# Interface edits in a minibinder against an FMN reductase-like protein

The target was an NADPH-dependent FMN reductase-like domain-containing protein from Pseudomonadota.

Target sequence: MRNLLIVSHVPSDNTLQLAQWVVSGAGSGKVKVEFTRPLQTGPEQVLSADGIILGTTENFGYMSGAMKDFFDRIYYACLEETRGLPYALFIRAGQDGQGAKTSIERIVTGLGWRAVQEPLICKGDVSQFQEPCHQLGALMAMGLEQAIF

Starting minibinder sequence: NPEEEKTREKAKSNFERLQELLARNGAEPGQDDAEEVSDPEDREAYKKAEKETKEALKELERLRDEEHAAAQ

Predicted starting complex, target first:
């Protein structure tokens, strides 16, 4: 059974709700799902993952500090061993989310991770993102289960 | 299930097509964005393959759920 790691910064009820919808969607596949916070996640979890979903807020046109701290700690430990790792991204944004998106993409491009879909930008009322978040989790889980990714 | 197998192959071929289109246009694997596909015809093919990959994976979920329900 493949391992799906979901690493999401969840500083608020709204961000937790988005992450929970992603986790719910991931449950539709026959994969082992782990949902963790960036500050509590280390390289060993990333090295064991067959796919990873990243969740961040957009803070000052950038990823959250917690997500940056995660990357600072895992980057060199995972660099040579996670090339090709399938990943997906969702962003809780106050504006267009492009700063957070770009900041993540620069790092994951260096890691050689492979995007499986376009990033999901969640701006405005979170209730509109229940289905998109569910689909993001389900698409990753099904792609891993079925060996598409 | 033959229908599931056919849908799986469709998902796999379309996802591989996405990777080919990104590589052919010099895009990095960490960027899944139609804007990174510079050739206009390749960009349209990318958007189509992306949509078909998502649709095929949703269909696999549906077919698997139908088989599970029938086995109850």
């Amino acid at each position: 059974m493949r391992n799906l790691l979901i690493v999401s910064h969840v500083p608020s009820d709204n961000t937790l709700q988005l992450a929970q919808w992603v986790v719910s969607g991931a449950g539709s596949g026959k994969v082992k799902v782990e949902f963790t916070r960036p500050l509590q996640t280390g390289p060993e979890q990333v090295l064991s993952a067959d796919g990873i979903i990243l969740g961040t807020t957009e803070n000052f046109g950038y990823m959250s500090g917690a997500m940056k701290d995660f990357f600072d700690r895992i980057y060199y430990a995972c660099l040579e061993e996670t090339r090709g790792l399938p990943y997906a991204l969702f962003i809780r944004a106050g504006q267009d989310g492009q700063g957070a998106k770009t900041s993540i993409e620069r790092i994951v491009t260096g890691l050689g991770w492979r995007a499986v879909q376009e990033p999901l930008i969640c701006k405005g009322d979170v209730s509109q993102f229940q289905e998109p978040c569910h689909q993001l989790g389900a698409l990753m889980a099904m792609g891993l289960e079925q060996a598409i990714f | 299930n033959p229908e599931e197998e056919k849908t799986r192959e469709k998902a796999k071929s379309n996802f591989e097509r996405l990777q080919e289109l990104l590589a052919r246009n010099g895009a990095e694997p960490g960027q899944d964005d139609a804007e990174e596909v510079s050739d206009p015809e390749d960009r349209e093919a990318y958007k189509k393959a992306e949509k078909e990959t998502k649709e095929a994976l949703k269909e696999l979920e549906r077919l698997r759920d139908e088989e599970h329900a029938a086995a109850q």

All structures and effects on binding were computed, and none was tested by experiment.

## Q19W/E50H

The first candidate replaced binder Gln19, which lay against target Arg114 from helix 1, and Glu50, which sat on helix 2 near the like-charged target Glu118. Predicted affinity was lower, so the starting sequence remained the best design so far. No reliable binding geometry emerged. Tryptophan may have been too bulky, but the edits were not separated.

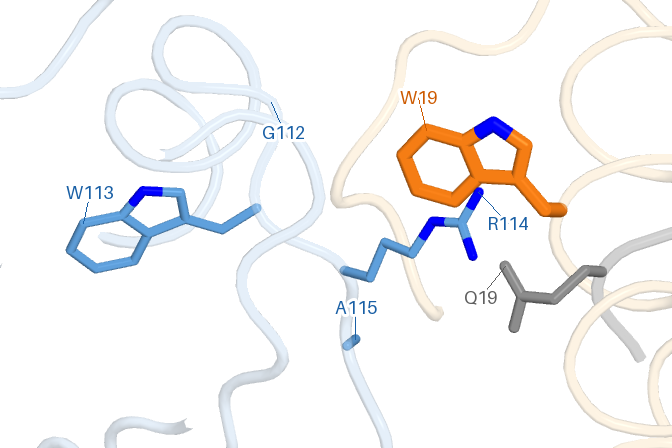
Q19W, with the old side chain in gray, the new one in orange, and target Gly112, Trp113, Arg114 and Ala115 in blue. Each close-up shows one of several predicted models, with close polar atoms joined by dashes; the description keeps to bonds found in a majority of the models.

## R8E/D32S

Binder Arg8, in helix 1, hydrogen-bonded to target Gln146, while Asp32, in the loop between the helices, bonded to the backbone of target Gln117. Replacing both was computed to be strongly unfavorable. The binder could not be placed with confidence, leaving the role of each edit unclear.

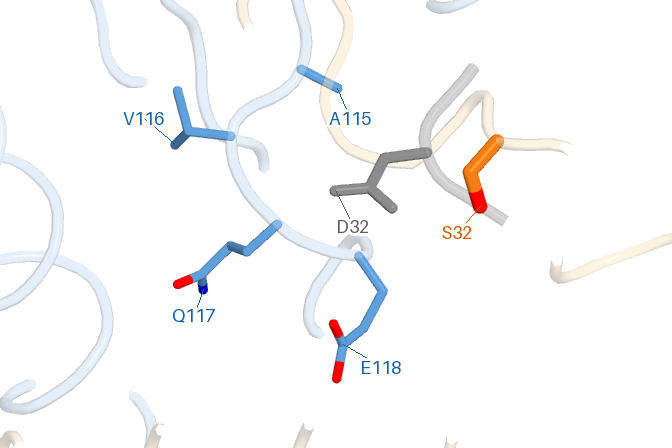
D32S beside target residues Ala115 through Glu118.

## L60M

Leu60, in binder helix 2, rested against target Gln146. With methionine there, the modelled interaction got much weaker and the complex became uncertain. Both residues are hydrophobic, so leucine's particular shape may have mattered.

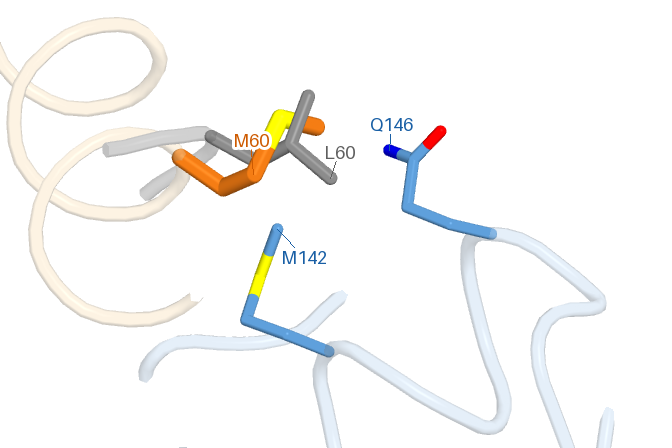
L60M with target Met142 and Gln146.

## G30A/E50T

The backbone of binder loop residue Gly30 hydrogen-bonded to target Tyr87 and Trp113. This candidate put alanine there and threonine in place of Glu50, near target Glu118. The pair was predicted to be severely damaging and gave no dependable pose. An added methyl group could have crowded the loop, although threonine may also have contributed.

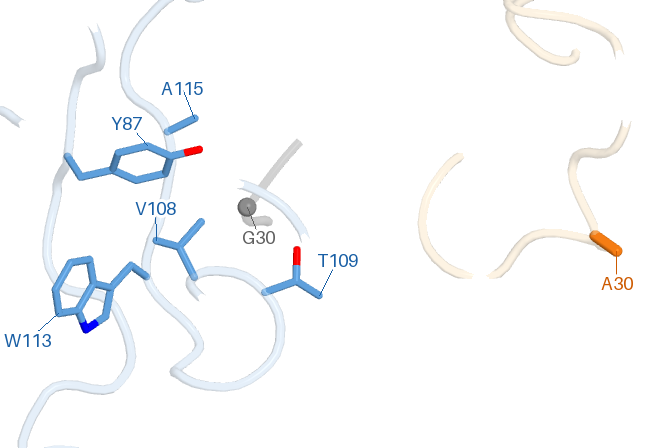
G30A among target Tyr87, Val108, Thr109 and Trp113.

## G30N/K54A

Binder Gly30 next became asparagine, while alanine replaced helix 2 residue Lys54, which formed a salt bridge with target Glu118 and touched Leu139. Predicted affinity was far lower, and the binder's position was unresolved. Loop crowding and the loss of the lysine's contacts were both plausible causes.

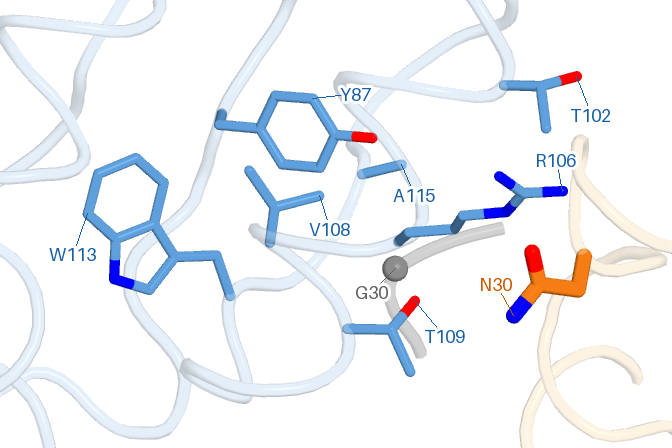
G30N with target residues including Tyr87, Thr109 and Trp113.

## A11S

Ala11, in binder helix 1, sat against target Ile148. Changing it to serine was expected to hurt greatly. No trustworthy complex was obtained, but a hydroxyl group would probably be costly to bury against this nonpolar side chain.

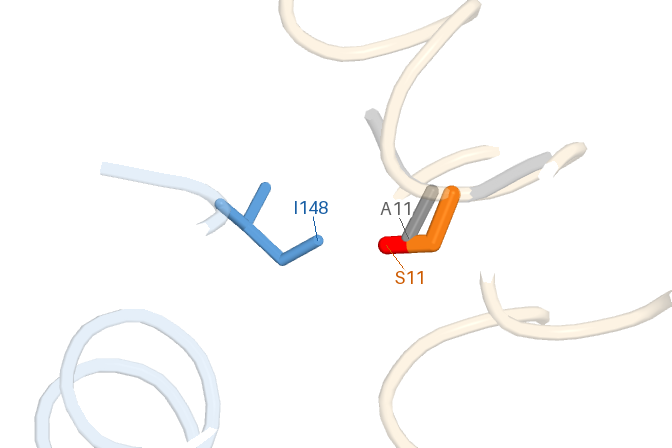
A11S next to target Ile148.

## D32A/E61K

Two acidic binder residues were exchanged: Asp32, bonded to the backbone of target Gln117, and helix 2 residue Glu61, which hydrogen-bonded to target Ser28 and touched Met142. The modelled interaction got much stronger, and this candidate became the best design so far.

Ala32 nestled against target Ala115 and Gln117, and Lys61 lay along Ser28 and Met142. Both hydrogen bonds were evidently dispensable. Reducing negative charge near a surface bearing Glu118 and Glu145 may have helped, although neither edit could be credited alone.

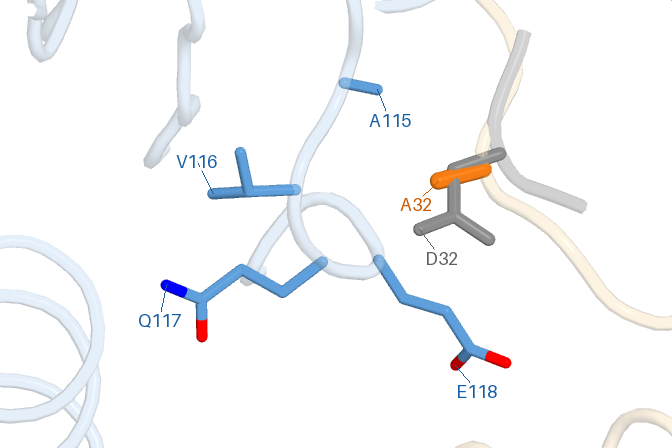
D32A alongside target Ala115, Val116, Gln117 and Glu118.

## F15V

Phe15, in binder helix 1, contacted target Arg114, Val116, Ile148 and Phe149. Substituting valine, with D32A/E61K retained, was computed to be highly unfavorable. The binding mode became uncertain, probably because valine was too short to span this largely hydrophobic patch.

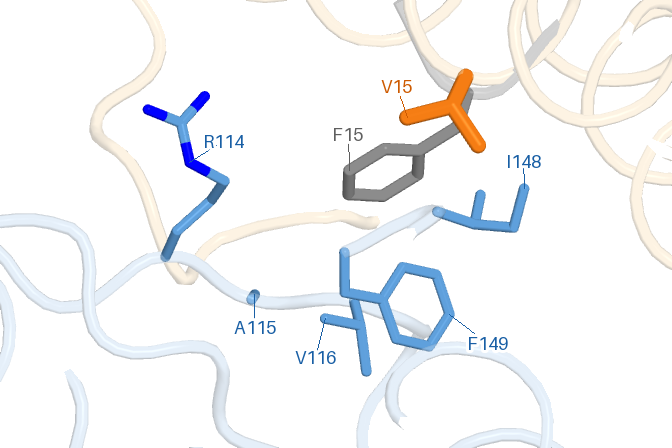
F15V facing target Arg114, Val116, Ile148 and Phe149.

## R8A/A32G

This candidate shortened binder Arg8, still bonded to target Gln146, and Ala32, which touched target Ala115 and Gln117. Predicted affinity was much lower. Ala8 only grazed Gln146 and Ile148, and Gly32 scarcely reached Ala115. Binder Leu57 and Lys61 also lost contacts, suggesting a generally looser interface.

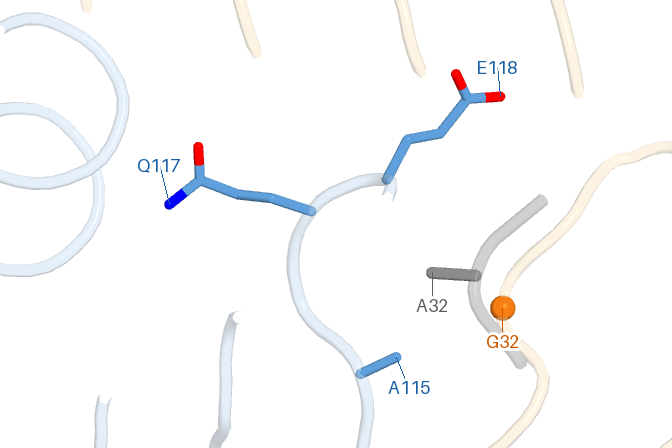
A32G near target Ala115, Gln117 and Glu118.

## F15W

Binder Phe15, on the patch around target Val116 and Phe149, was enlarged to tryptophan. The edit was predicted to be very damaging. Trp15 reached the same residues, but binder Gln19 lost contact with target Arg114, and binder Leu57 with target Phe149. The larger ring seemingly displaced its neighbours.

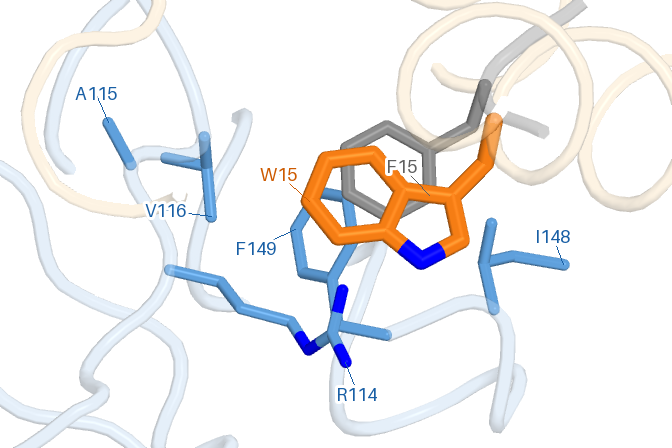
F15W with target Arg114, Val116, Ile148 and Phe149.

## G30A

Binder Gly30, whose backbone bonded to target Tyr87, was now changed to alanine on its own. The modelled interaction got far weaker. The binder shifted, Ala30 made no lasting target contact, and binder Phe15 and Ala32 parted from target Val116 and Gln117, respectively. The loop probably needed glycine's small size or backbone freedom.

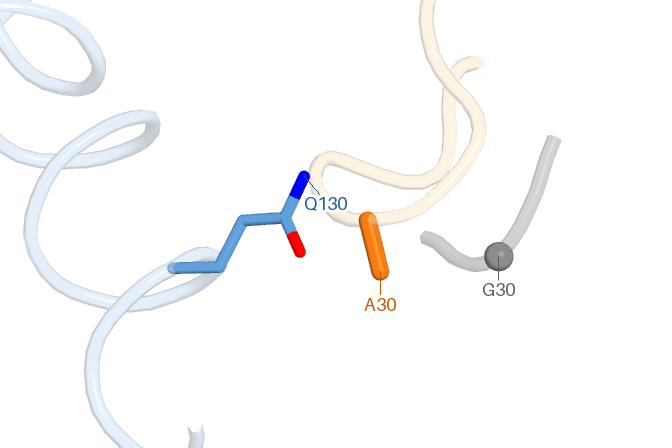
G30A shown with target Gln130.

## E50Y

Tyrosine replaced binder Glu50, which still faced the negative charge of target Glu118. This was computed to be favorable, and the edit joined D32A/E61K in the best design so far.

Tyr50 lay against target Gln117 and Glu118 and hydrogen-bonded to the Glu118 backbone. Further bonds linked binder Tyr46 to Glu118 and binder Gly30 to target Thr109, although some packing was lost elsewhere. Exchanging repulsion for a ring able both to pack and to hydrogen-bond likely explained the gain.

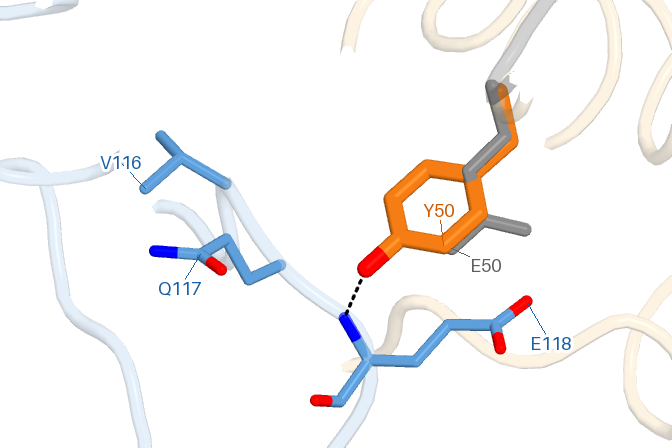
E50Y beside target Val116, Gln117 and Glu118.

## D33S/H68D

Binder loop residue Asp33 formed a salt bridge with target Lys101, whereas His68, late in helix 2, had no consistent partner. Changing them to serine and aspartate was predicted to be advantageous, and both edits were carried forward.

Ser33 merely brushed target Glu118, while Asp68 formed a salt bridge with target Lys30. That pairing may have outweighed both the lost bridge and the new proximity of binder Arg64 to Lys30, but neither edit was examined alone.

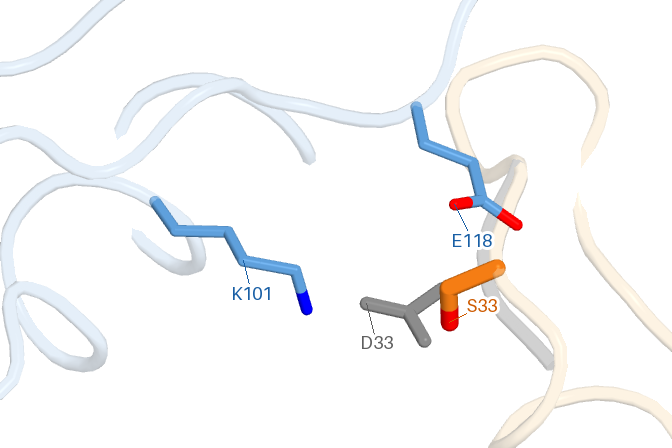
D33S with target Lys101 and Glu118.

## Y50H/K58Y

In binder helix 2, histidine replaced Tyr50, the partner of target Gln117 and Glu118, and tyrosine replaced Lys58, which touched target Gln135. Predicted affinity was about the same, and the pair was not retained. His50 touched Glu118 without the backbone bond, while Tyr58 spread across target Gln135, Ala138 and Leu139. Losses and gains may have cancelled.

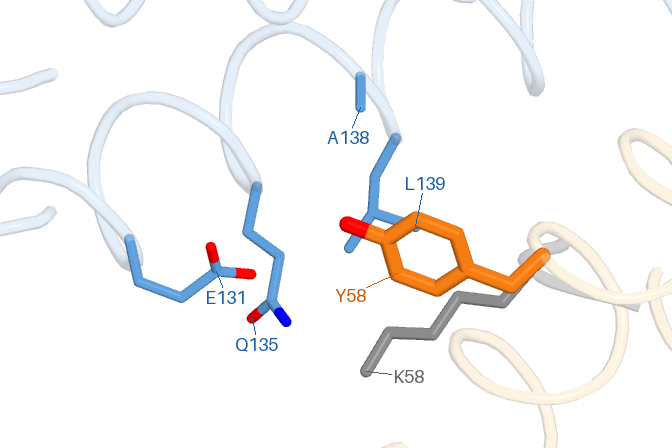
K58Y alongside target Glu131, Gln135, Ala138 and Leu139.

## R8L/P29I

Branched hydrophobic residues replaced binder Arg8, bonded to target Gln146, and loop residue Pro29, whose backbone paired with that of target Ala115. The edits were predicted to be tolerated, with no clear gain, and were left behind. Leu8 met target Ile148, and Ile29 kept the backbone bond while reaching target Thr109, Gly112 and Arg114. Binder Ala11 and Leu57 lost contact with Ile148, perhaps offsetting the new packing.

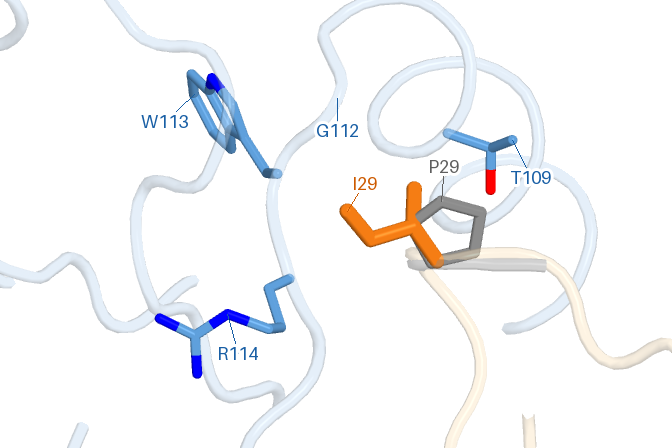
P29I among target Thr109, Gly112, Trp113 and Arg114.

## K54M/K61M

Methionines replaced binder Lys54, which leaned on target Leu139, and Lys61, which touched target Ser28 and Met142. The modelled interaction was essentially unchanged, so the best design so far stood. Met54 contacted target Gln117 and Leu139, and Met61 contacted Ala138 and Met142. Methionine plausibly supplied the same kind of packing as lysine's hydrocarbon stem.

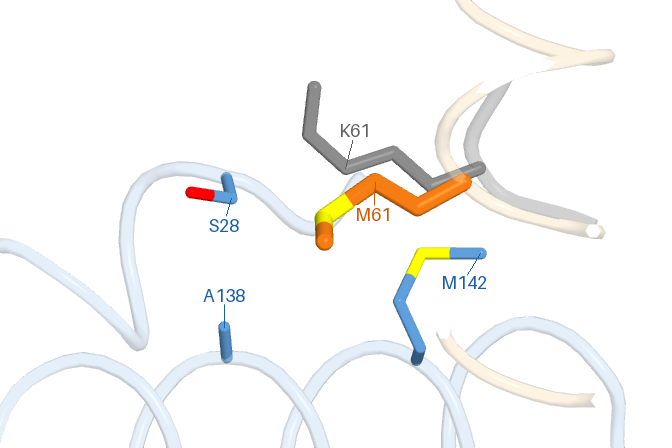
K61M near target Ser28, Ala138 and Met142.

## G30V

Valine was introduced at binder Gly30, whose backbone now bonded to target Tyr87 and Thr109. This was expected to hurt substantially. Val30 kept the Tyr87 bond and touched target Val108 and Thr109, but the Thr109 bond disappeared, as did contacts made by binder Glu28, Gln31 and Tyr46. The side chain appeared to gain packing at the expense of the loop's fit.

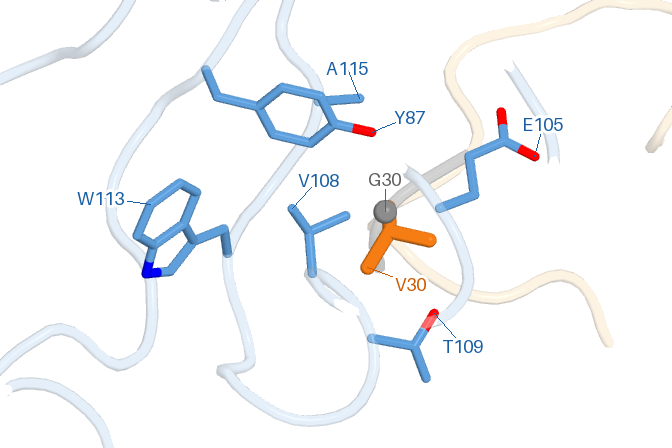
G30V with target Tyr87, Glu105, Val108 and Thr109.

## Q19R

Binder Gln19, by this stage hydrogen-bonded to the backbone of target Ala115, became arginine. Predicted affinity was far lower, with no well-defined complex. A longer, positive side chain may have forfeited that bond and been repelled by target Arg114.

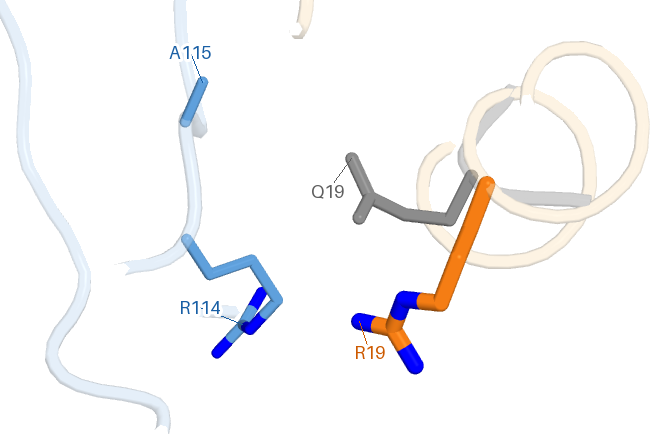
Q19R beside target Arg114 and Ala115.

## Y46R/L60V

This candidate altered binder helix 2 at Tyr46, which touched and hydrogen-bonded to target Glu118, and at Leu60, next to target Gln146. It was computed to be strongly unfavorable. The binder adopted a different pose, in which Arg46 had no stable partner and Val60 met target Phe149. Either edit could have unseated the helix.

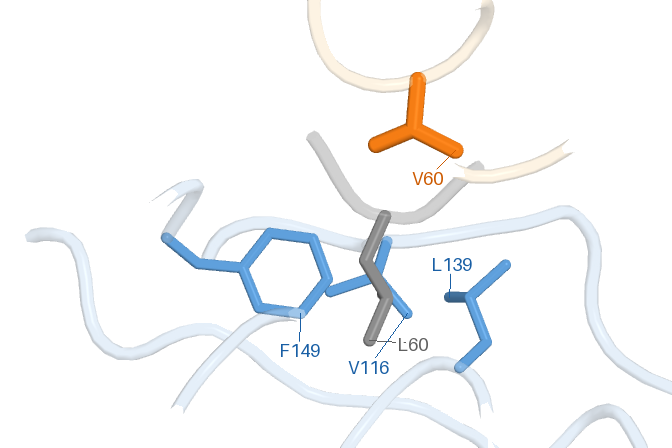
L60V shown with target Val116, Leu139 and Phe149.

## The selected design and the target's preferences

The best design overall carried D32A/D33S/E50Y/E61K/H68D. Its interface was modelled with confidence, and its predicted affinity was much higher than that of the starting design.

Final sequence: NPEEEKTREKAKSNFERLQELLARNGAEPGQASAEEVSDPEDREAYKKAYKETKEALKELKRLRDEEDAAAQ

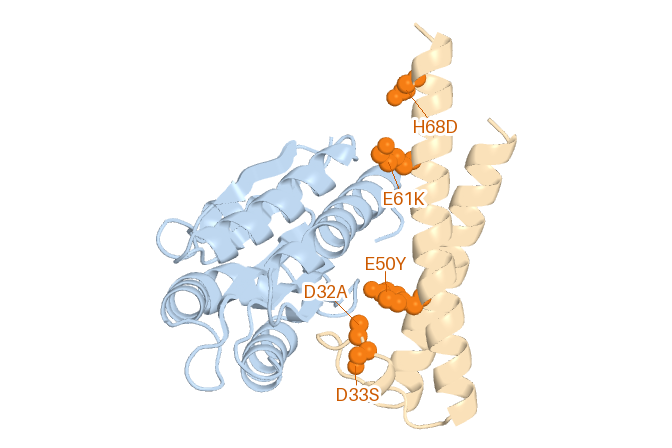
The final complex, with the target in pale blue, the binder in pale orange and side chains differing from the start as orange spheres.

The predictions favored a closely fitted hydrophobic centre, with binder Ala11 against target Ile148, Phe15 across Val116, Ile148 and Phe149, and Leu60 beside Gln146. Binder Leu57, never varied, extended this centre to target Leu139 and Met142. Along the target's strands and adjoining loops, they favored glycine at binder position 30, glutamine at 19, and tyrosines at 46 and 50 around target Glu118. Binder Ala32 with Lys61, and Ser33 with an Asp68 facing target Lys30, were supported only as pairs.

Binder positions 8, 29, 54, 58 and 61 accepted hydrophobic or aromatic replacements in the combinations tried. The models argued against adding a side chain at position 30, shrinking or enlarging Phe15, making position 11 polar, replacing Leu60, placing a large or positive residue at 19, or leaving an acid at 50 opposite target Glu118.